The target is a DUF1963 domain-containing protein from Streptomyces, possibly just one domain of it: MRTVLGACDFASVGPRRHKDWAQDVTAVMARSVEDPRSWRGHDLWPAAARPGGAGPSYPFVPYEAGELRQYLYPLRPEPAAWRLISLLDAGFDATRIPDIEGRRYELLGEARCVLGRFGPHADFYTNFDDFFEEADSNPMRPQGSFECIGELDLDCGLVAVSDDEVGVFWSFAEL

The starting binder is an antibody Fv, a heavy-chain and a light-chain variable domain: VH: EVQLVESGGGLMRPGGSLKLSCAASGFSLSKYELSWVRQTPEKRLEWVAYISVVFGDIYYADTEKGRFTISRDNAKNTLYLQLSSLKIEDTAMYYCVRRRLSPDRAFYWGQGTSVTVSS VL: DIKMTQSPSSMYASLGERVTFTCKASQDIKYFLSWFQQRPGKSPKTLIYRTSHLKDGVPSRFSGSGSGQDYSLTISSLEYEDMGVYFCLQYRSHQRTFGGGTKLELK

The two are predicted to dock like this:
Amino acid sequence: MRTVLGACDFASVGPRRHKDWAQDVTAVMARSVEDPRSWRGHDLWPAAARPGGAGPSYPFVPYEAGELRQYLYPLRPEPAAWRLISLLDAGFDATRIPDIEGRRYELLGEARCVLGRFGPHADFYTNFDDFFEEADSNPMRPQGSFECIGELDLDCGLVAVSDDEVGVFWSFAEL
Amino acid sequence: EVQLVESGGGLMRPGGSLKLSCAASGFSLSKYELSWVRQTPEKRLEWVAYISVVFGDIYYADTEKGRFTISRDNAKNTLYLQLSSLKIEDTAMYYCVRRRLSPDRAFYWGQGTSVTVSS
Amino acid sequence: DIKMTQSPSSMYASLGERVTFTCKASQDIKYFLSWFQQRPGKSPKTLIYRTSHLKDGVPSRFSGSGSGQDYSLTISSLEYEDMGVYFCLQYRSHQRTFGGGTKLELK
């Protein structure tokens, strides 16, 4: 049974070095920085696994920071935890996770542990724009529109931003 | 090469039913958000229905809820719109439209199929 | 529903002129705006998506801009093939709505 972190195809943290956090996020996606705490993370595409001719950001499209920011939407902490949990499902739908109601507290605990690295004042972002306000939205399976940022068919994930670090937790799917 | 071709339009009486088809070639429908859009004789464009990519959520224009059904058949690579309880105001050119999520996010339009409802 | 008010409803312009069409949304649509061109007797074709991104193959004389509730499409130097009707669409809401269109005719 995979953990919340184990469900990420790409999970990496880098230092926060710019006022514009998206510059630090692009550096993490480009694999040009190392985790300040020496965590190895998860990465299905080390250099040997990338297609020939692919750049260091594969499978992310190497957007400039300003454009990347346009595809990322803020989340409150609880929806952010569910965003991470949803990566356990190939279609990014947490309601389809086997025995989701029986596993709810376990999975939320795992997700909150991951997000807790970034502290109580962290900001979170996702590539999903929710159509509805909080009262009418189900964070386990919201209604909205994905803004995929990868070169594969689909992708979904979470960006975490603190004063000191940025985290990228992402999964990709082929259809 | 890449094509969206609508068919199934025609002349109908009020109260009738009709099933429109949109055959896709050169790409897989499963990778795209899929829509039906209509253009009235007054040339107004109206979004009718769409199926989201990832989740497969279906959204209908509020005024058409309950009379129309959007569906797709991935094996036939075909999008459908079932029109029921047809009204004169349903007279329009019906287009299928696709949008992908990355990296090109543009809408792509088919050629259209004409539906005329008159007594 | 988000109402899209497109203006002007029609215009005449000469070859080589710079023309601008506008769309105003009844609420913030967060850049989720696309522009379409419909030549006489043809299906609509996309010019621009997400406010300012030019669809591949569209001439560089077309550009889009805007934010919040106010958006525009500009043709920097009008050509005879640009005659037709132009529509905007907001797709921020699951209830997607078009503007009423702008008919462009050459003098």

Residues are numbered sequentially along each chain. The site includes helical target residues Q70 and Y71, strand residues F128, D129, F146 and L154, and loop residues such as Y73, F131, R141, E147, C148 and D153. It thus mixes hydrophobic surfaces with charged groups, mostly acidic. All structures and binding effects described here are computed, not measured.

The first design, heavy-chain Y59S, ranks worse than the starting antibody. This CDR-H2 tyrosine packs against target F131 and hydrogen-bonds to target Q143. Serine keeps a hydroxyl but is probably too short to reach either, and light-chain H94 also loses contact with target F132.

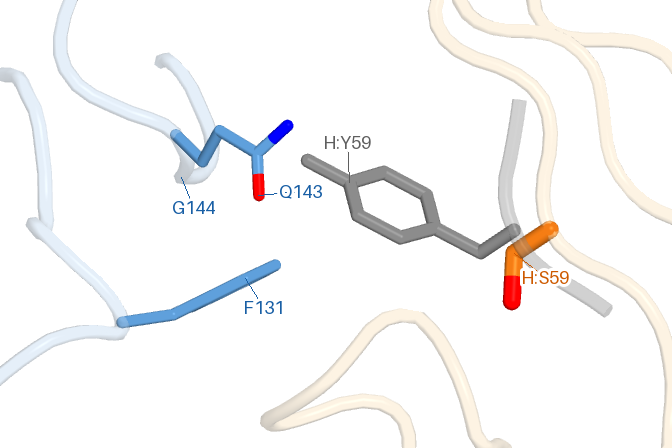
Heavy-chain Y59S near target F131, Q143 and G144, with the old side chain gray, the new one orange and target residues blue. In every panel, a dashed line is a polar contact in that particular model; the text follows the consensus of the predictions, so the two can differ.

With heavy-chain R105F + light-chain F32Y, predicted affinity falls sharply. Heavy-chain R105, in CDR-H3, normally forms a salt bridge with target E147 and hydrogen-bonds to target Y71 and the C148 backbone. Light-chain F32, in CDR-L1, lies against target Y73, D129 and E147. The mutant cannot be placed reliably on the target. Phenylalanine lacks arginine's polar chemistry, a plausible cause, although either mutation could be responsible.

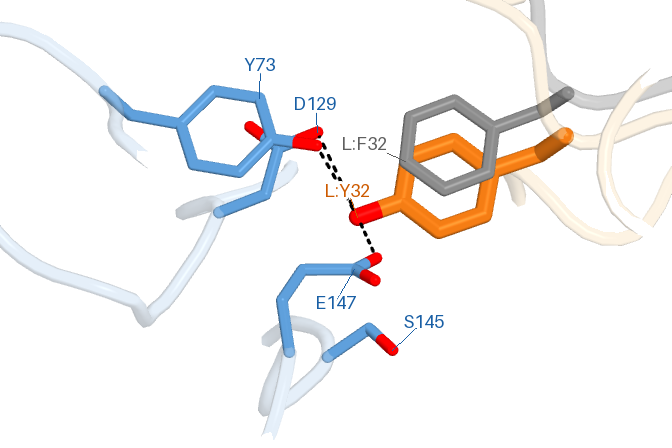
Light-chain F32Y beside target Y73, D129, S145 and E147.

Heavy-chain L101M + light-chain H94I is predicted to be neutral. In CDR-H3, methionine keeps leucine's contact with target C148 and adds F146. In CDR-L3, isoleucine covers target F131 and F132 as histidine did, while light-chain R92 loses a hydrogen bond to the target D130 backbone. Both mutated positions seem to tolerate other nonpolar shapes. The starting antibody remains the current lead.

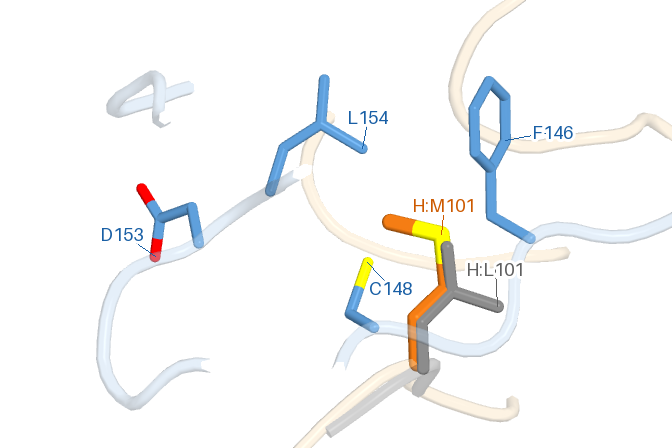
Heavy-chain L101M with target F146, C148, D153 and L154.

Heavy-chain V54H + light-chain R50T underperforms badly in silico. The CDR-H2 valine rests on target F146 and L154, while the CDR-L2 arginine packs against target Y71 and hydrogen-bonds to Y73 and the Q70 backbone. No trustworthy binding mode emerges for the mutant. Histidine may be too bulky and polar for the hydrophobic patch, or threonine too short for its partners.

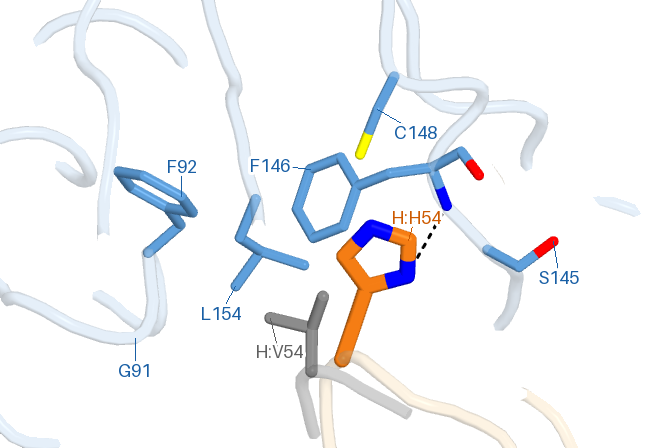
Heavy-chain V54H among target G91, F92, F146 and L154.

Heavy-chain S30P + light-chain R50K ranks better and becomes the current lead. Heavy-chain position 30, in CDR-H1, only grazes target L175 with either residue. The light-chain lysine gives up packing on target Y71, but keeps the hydrogen bonds to Y73 and the Q70 backbone and adds a salt bridge with E147. That charge pairing is an attractive explanation, though this design alone cannot separate the mutations.

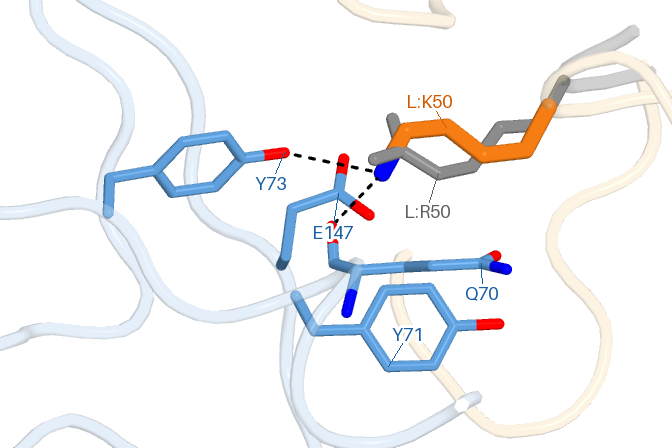
Light-chain R50K with target Q70, Y71, Y73 and E147.

Heavy-chain R99T is predicted to be strongly deleterious. This CDR-H3 arginine merely brushes target S145, and threonine makes no consistent contact, so direct interactions explain little. Elsewhere, heavy-chain F55 loses target F128 and F146, and heavy-chain V54 trades target L154 for F128. The arginine may support the loop arrangement or supply useful charge near an acidic surface.

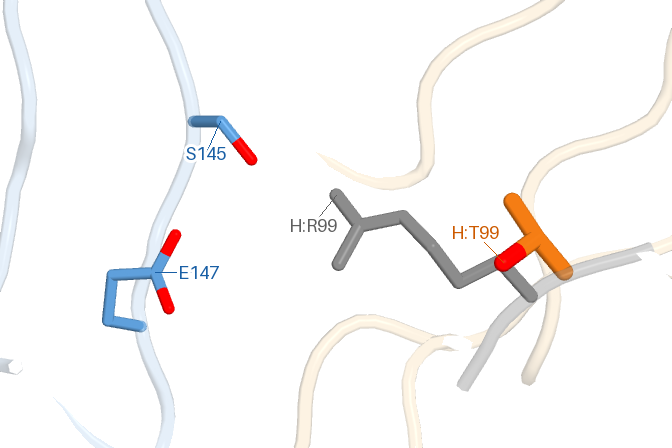
Heavy-chain R99T near target S145 and E147.

Heavy-chain K31L + R105W ranks far worse than the current lead. In CDR-H1, leucine retains contact with target L175 but loses lysine's salt bridge to D153. Tryptophan lies against target E147 and C148 without arginine's salt bridge or its hydrogen bonds to target Y63 and the C148 backbone. Light-chain K30 also loses its pairing with target D129. Nonpolar bulk appears a poor substitute for positive charge here, though each mutation's share is unknown.

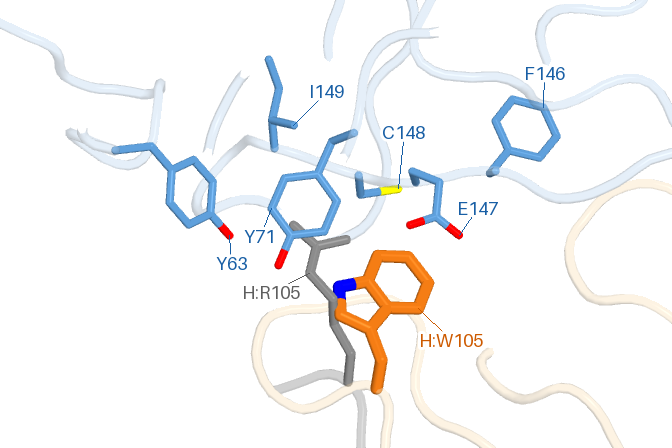
Heavy-chain R105W with target Y63, Y71, E147 and C148.

Predicted affinity holds about steady with heavy-chain L101I + light-chain R92H. Isoleucine touches target F146 as well as C148, and its backbone hydrogen-bonds to that of C148. In CDR-L3, arginine's salt bridge to target D129 and hydrogen bond to the D130 backbone give way to a histidine hydrogen bond with D129. The changes may be minor or may cancel, and neither is kept.

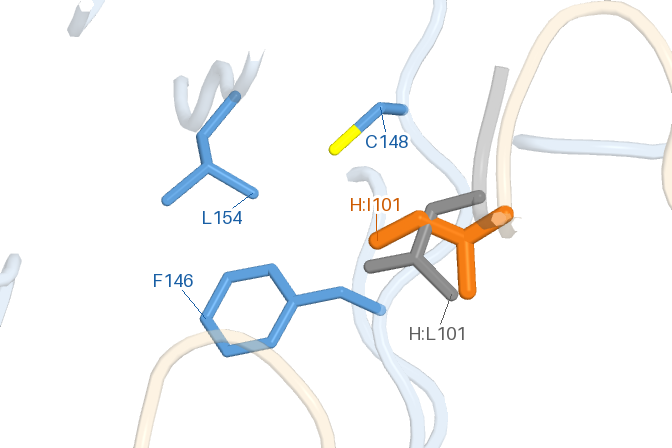
Heavy-chain L101I beside target F146, C148 and L154.

Heavy-chain P30S, a return to the original residue, outperforms the current lead in silico and replaces it. Serine, like proline, scarcely meets target L175. Light-chain Y31 gains contact with target Q70 and heavy-chain S102 loses packing on target C148, which does not clearly explain the result. Only light-chain R50K now differs from the start, so the earlier gain can be credited to the lysine.

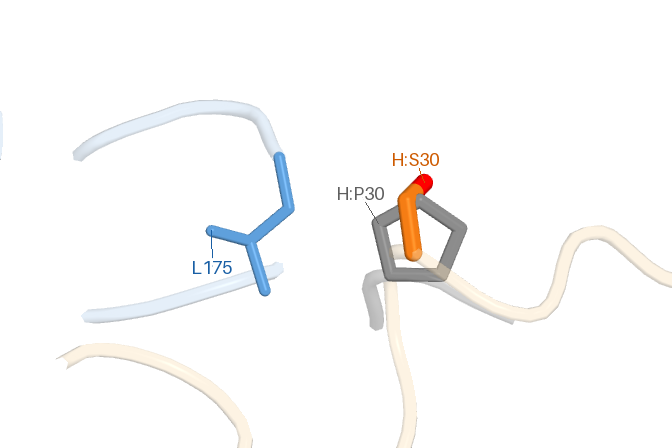
Heavy-chain P30S near target L175.

Predicted affinity falls with heavy-chain S30A + R100Y. Alanine stays at the margin by target L175. The CDR-H3 arginine forms a salt bridge with target D153, which tyrosine hardly touches. Heavy-chain S102 gains contacts with target C148, but heavy-chain L101 loses target F146 and light-chain Y31 loses target Q70. The missing charge is a likely cause, although position 30 has already mattered despite little contact.

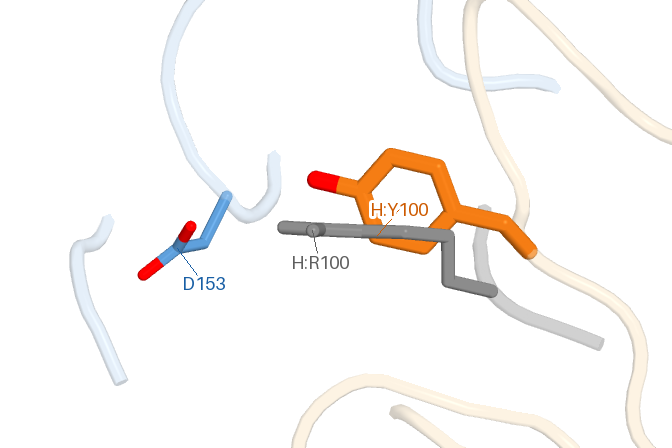
Heavy-chain R100Y beside target D153.

Light-chain R92H + H94W ranks about level with the current lead and is not adopted. Histidine again replaces the salt bridge to target D129 with a hydrogen bond, and tryptophan covers target F131 and F132. Gains elsewhere, including a salt bridge from heavy-chain R99 to target E147, bring no net predicted benefit. CDR-L3 appears fairly permissive at these positions.

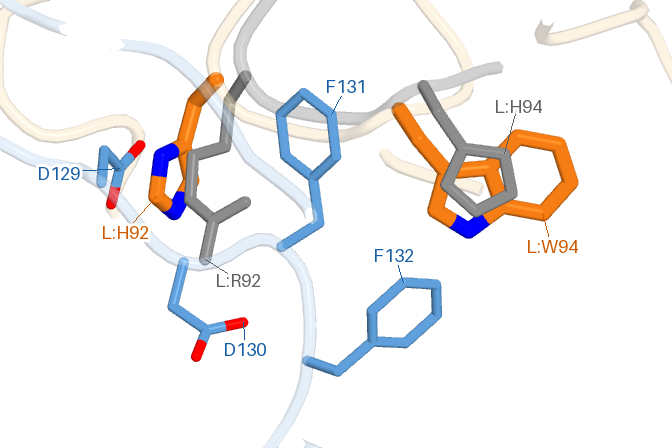
Light-chain R92H + H94W with target D129, D130, F131 and F132.

Predicted affinity rises with heavy-chain S102N + light-chain F32R, making this the current lead. In CDR-H3, asparagine keeps serine's hydrogen bond to the target G150 backbone, adds another to the L152 backbone, and packs against L152 and D153. Where phenylalanine only packed, the light-chain arginine hydrogen-bonds to target Y73 and forms a salt bridge with E147, which light-chain K50 relinquishes. Both new side chains seem better matched to polar surroundings, but the credit belongs to the pair.

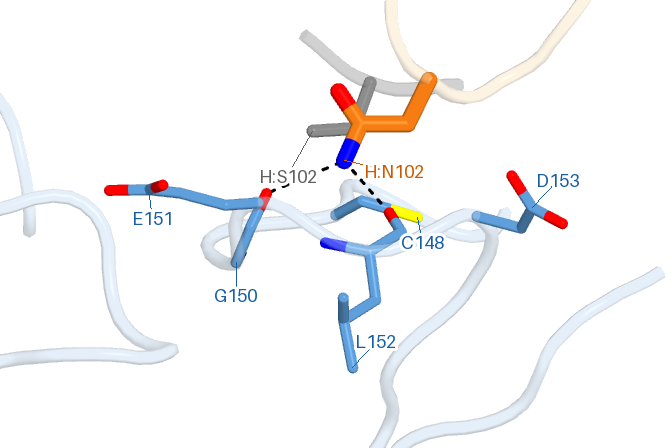
Heavy-chain S102N along target C148, G150, L152 and D153.

Heavy-chain L101R + light-chain R32L underperforms by a wide margin in silico. The heavy-chain arginine keeps target C148 but exchanges packing on F146 for contact and a hydrogen bond with S145. The light-chain leucine loses the bonds to target Y73 and E147, and light-chain K50 resumes pairing with E147. Charge has moved from an acidic partner to a largely hydrophobic spot, and either change could be costly.

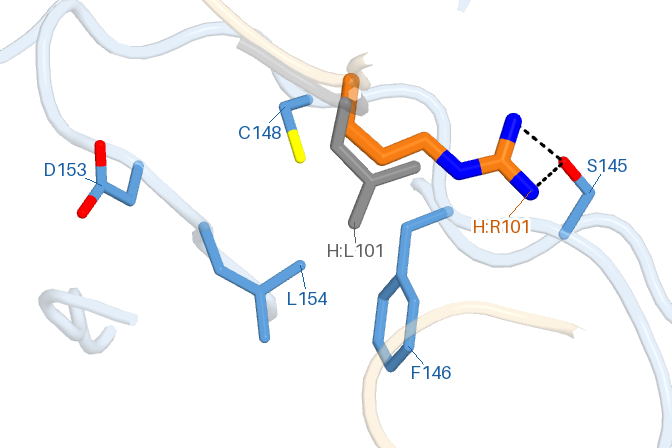
Heavy-chain L101R with target S145, F146, C148 and D153.

Heavy-chain Y59F is predicted to be neutral and is not carried forward. In the current lead, tyrosine packs on target F131 without its original hydrogen bond to Q143. Phenylalanine keeps F131 and also touches target F132 and Q143. Together with the serine result, this suggests that the ring matters more than the hydroxyl.

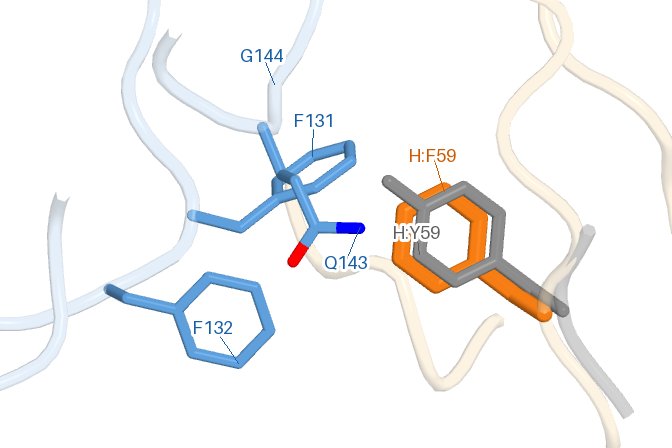
Heavy-chain Y59F near target F131, F132 and Q143.

The best design overall carries heavy-chain S102N + light-chain F32R + light-chain R50K. It ranks far better than the start, with a confidently predicted interface: VH: EVQLVESGGGLMRPGGSLKLSCAASGFSLSKYELSWVRQTPEKRLEWVAYISVVFGDIYYADTEKGRFTISRDNAKNTLYLQLSSLKIEDTAMYYCVRRRLNPDRAFYWGQGTSVTVSS VL: DIKMTQSPSSMYASLGERVTFTCKASQDIKYRLSWFQQRPGKSPKTLIYKTSHLKDGVPSRFSGSGSGQDYSLTISSLEYEDMGVYFCLQYRSHQRTFGGGTKLELK

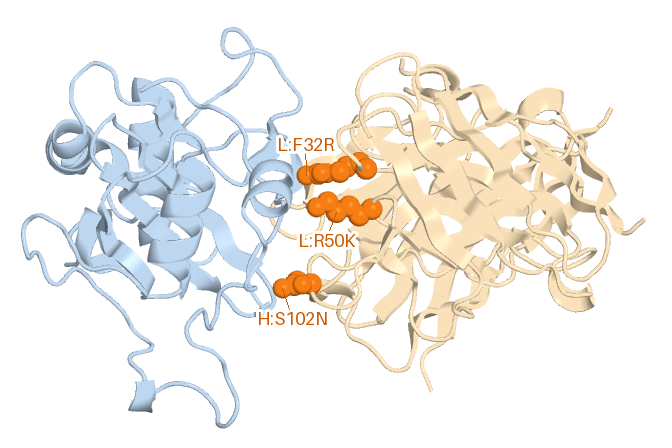
The final complex, with the target pale blue, the binder pale orange and side chains that differ from the start as orange spheres.

For this target, the predictions favor positive charge facing the acidic residues: heavy-chain K31 and R100 at target D153, and light-chain R32 at target E147. They also favor lysine at light-chain 50 beside target Y71, arginine at heavy-chain 99 and 105, and a hydrogen-bonding side chain such as asparagine at heavy-chain 102 along the target G150–L152 backbone.

The hydrophobic surface around target F146 is covered by heavy-chain V54, F55 and an aliphatic residue at 101, while target F131 is best met by a ring at heavy-chain 59. Heavy-chain F55, and heavy-chain D57 with its salt bridge to target R141, persist but are never varied. Light-chain 92 and 94 allow some freedom.

The predictions argue against shrinking heavy-chain 59 or 99 and against proline at heavy-chain 30. On the evidence of paired mutations only, they also discourage replacing the basic residues around target E147 and D153 with hydrophobic ones, or putting bulky polar side chains against target F146.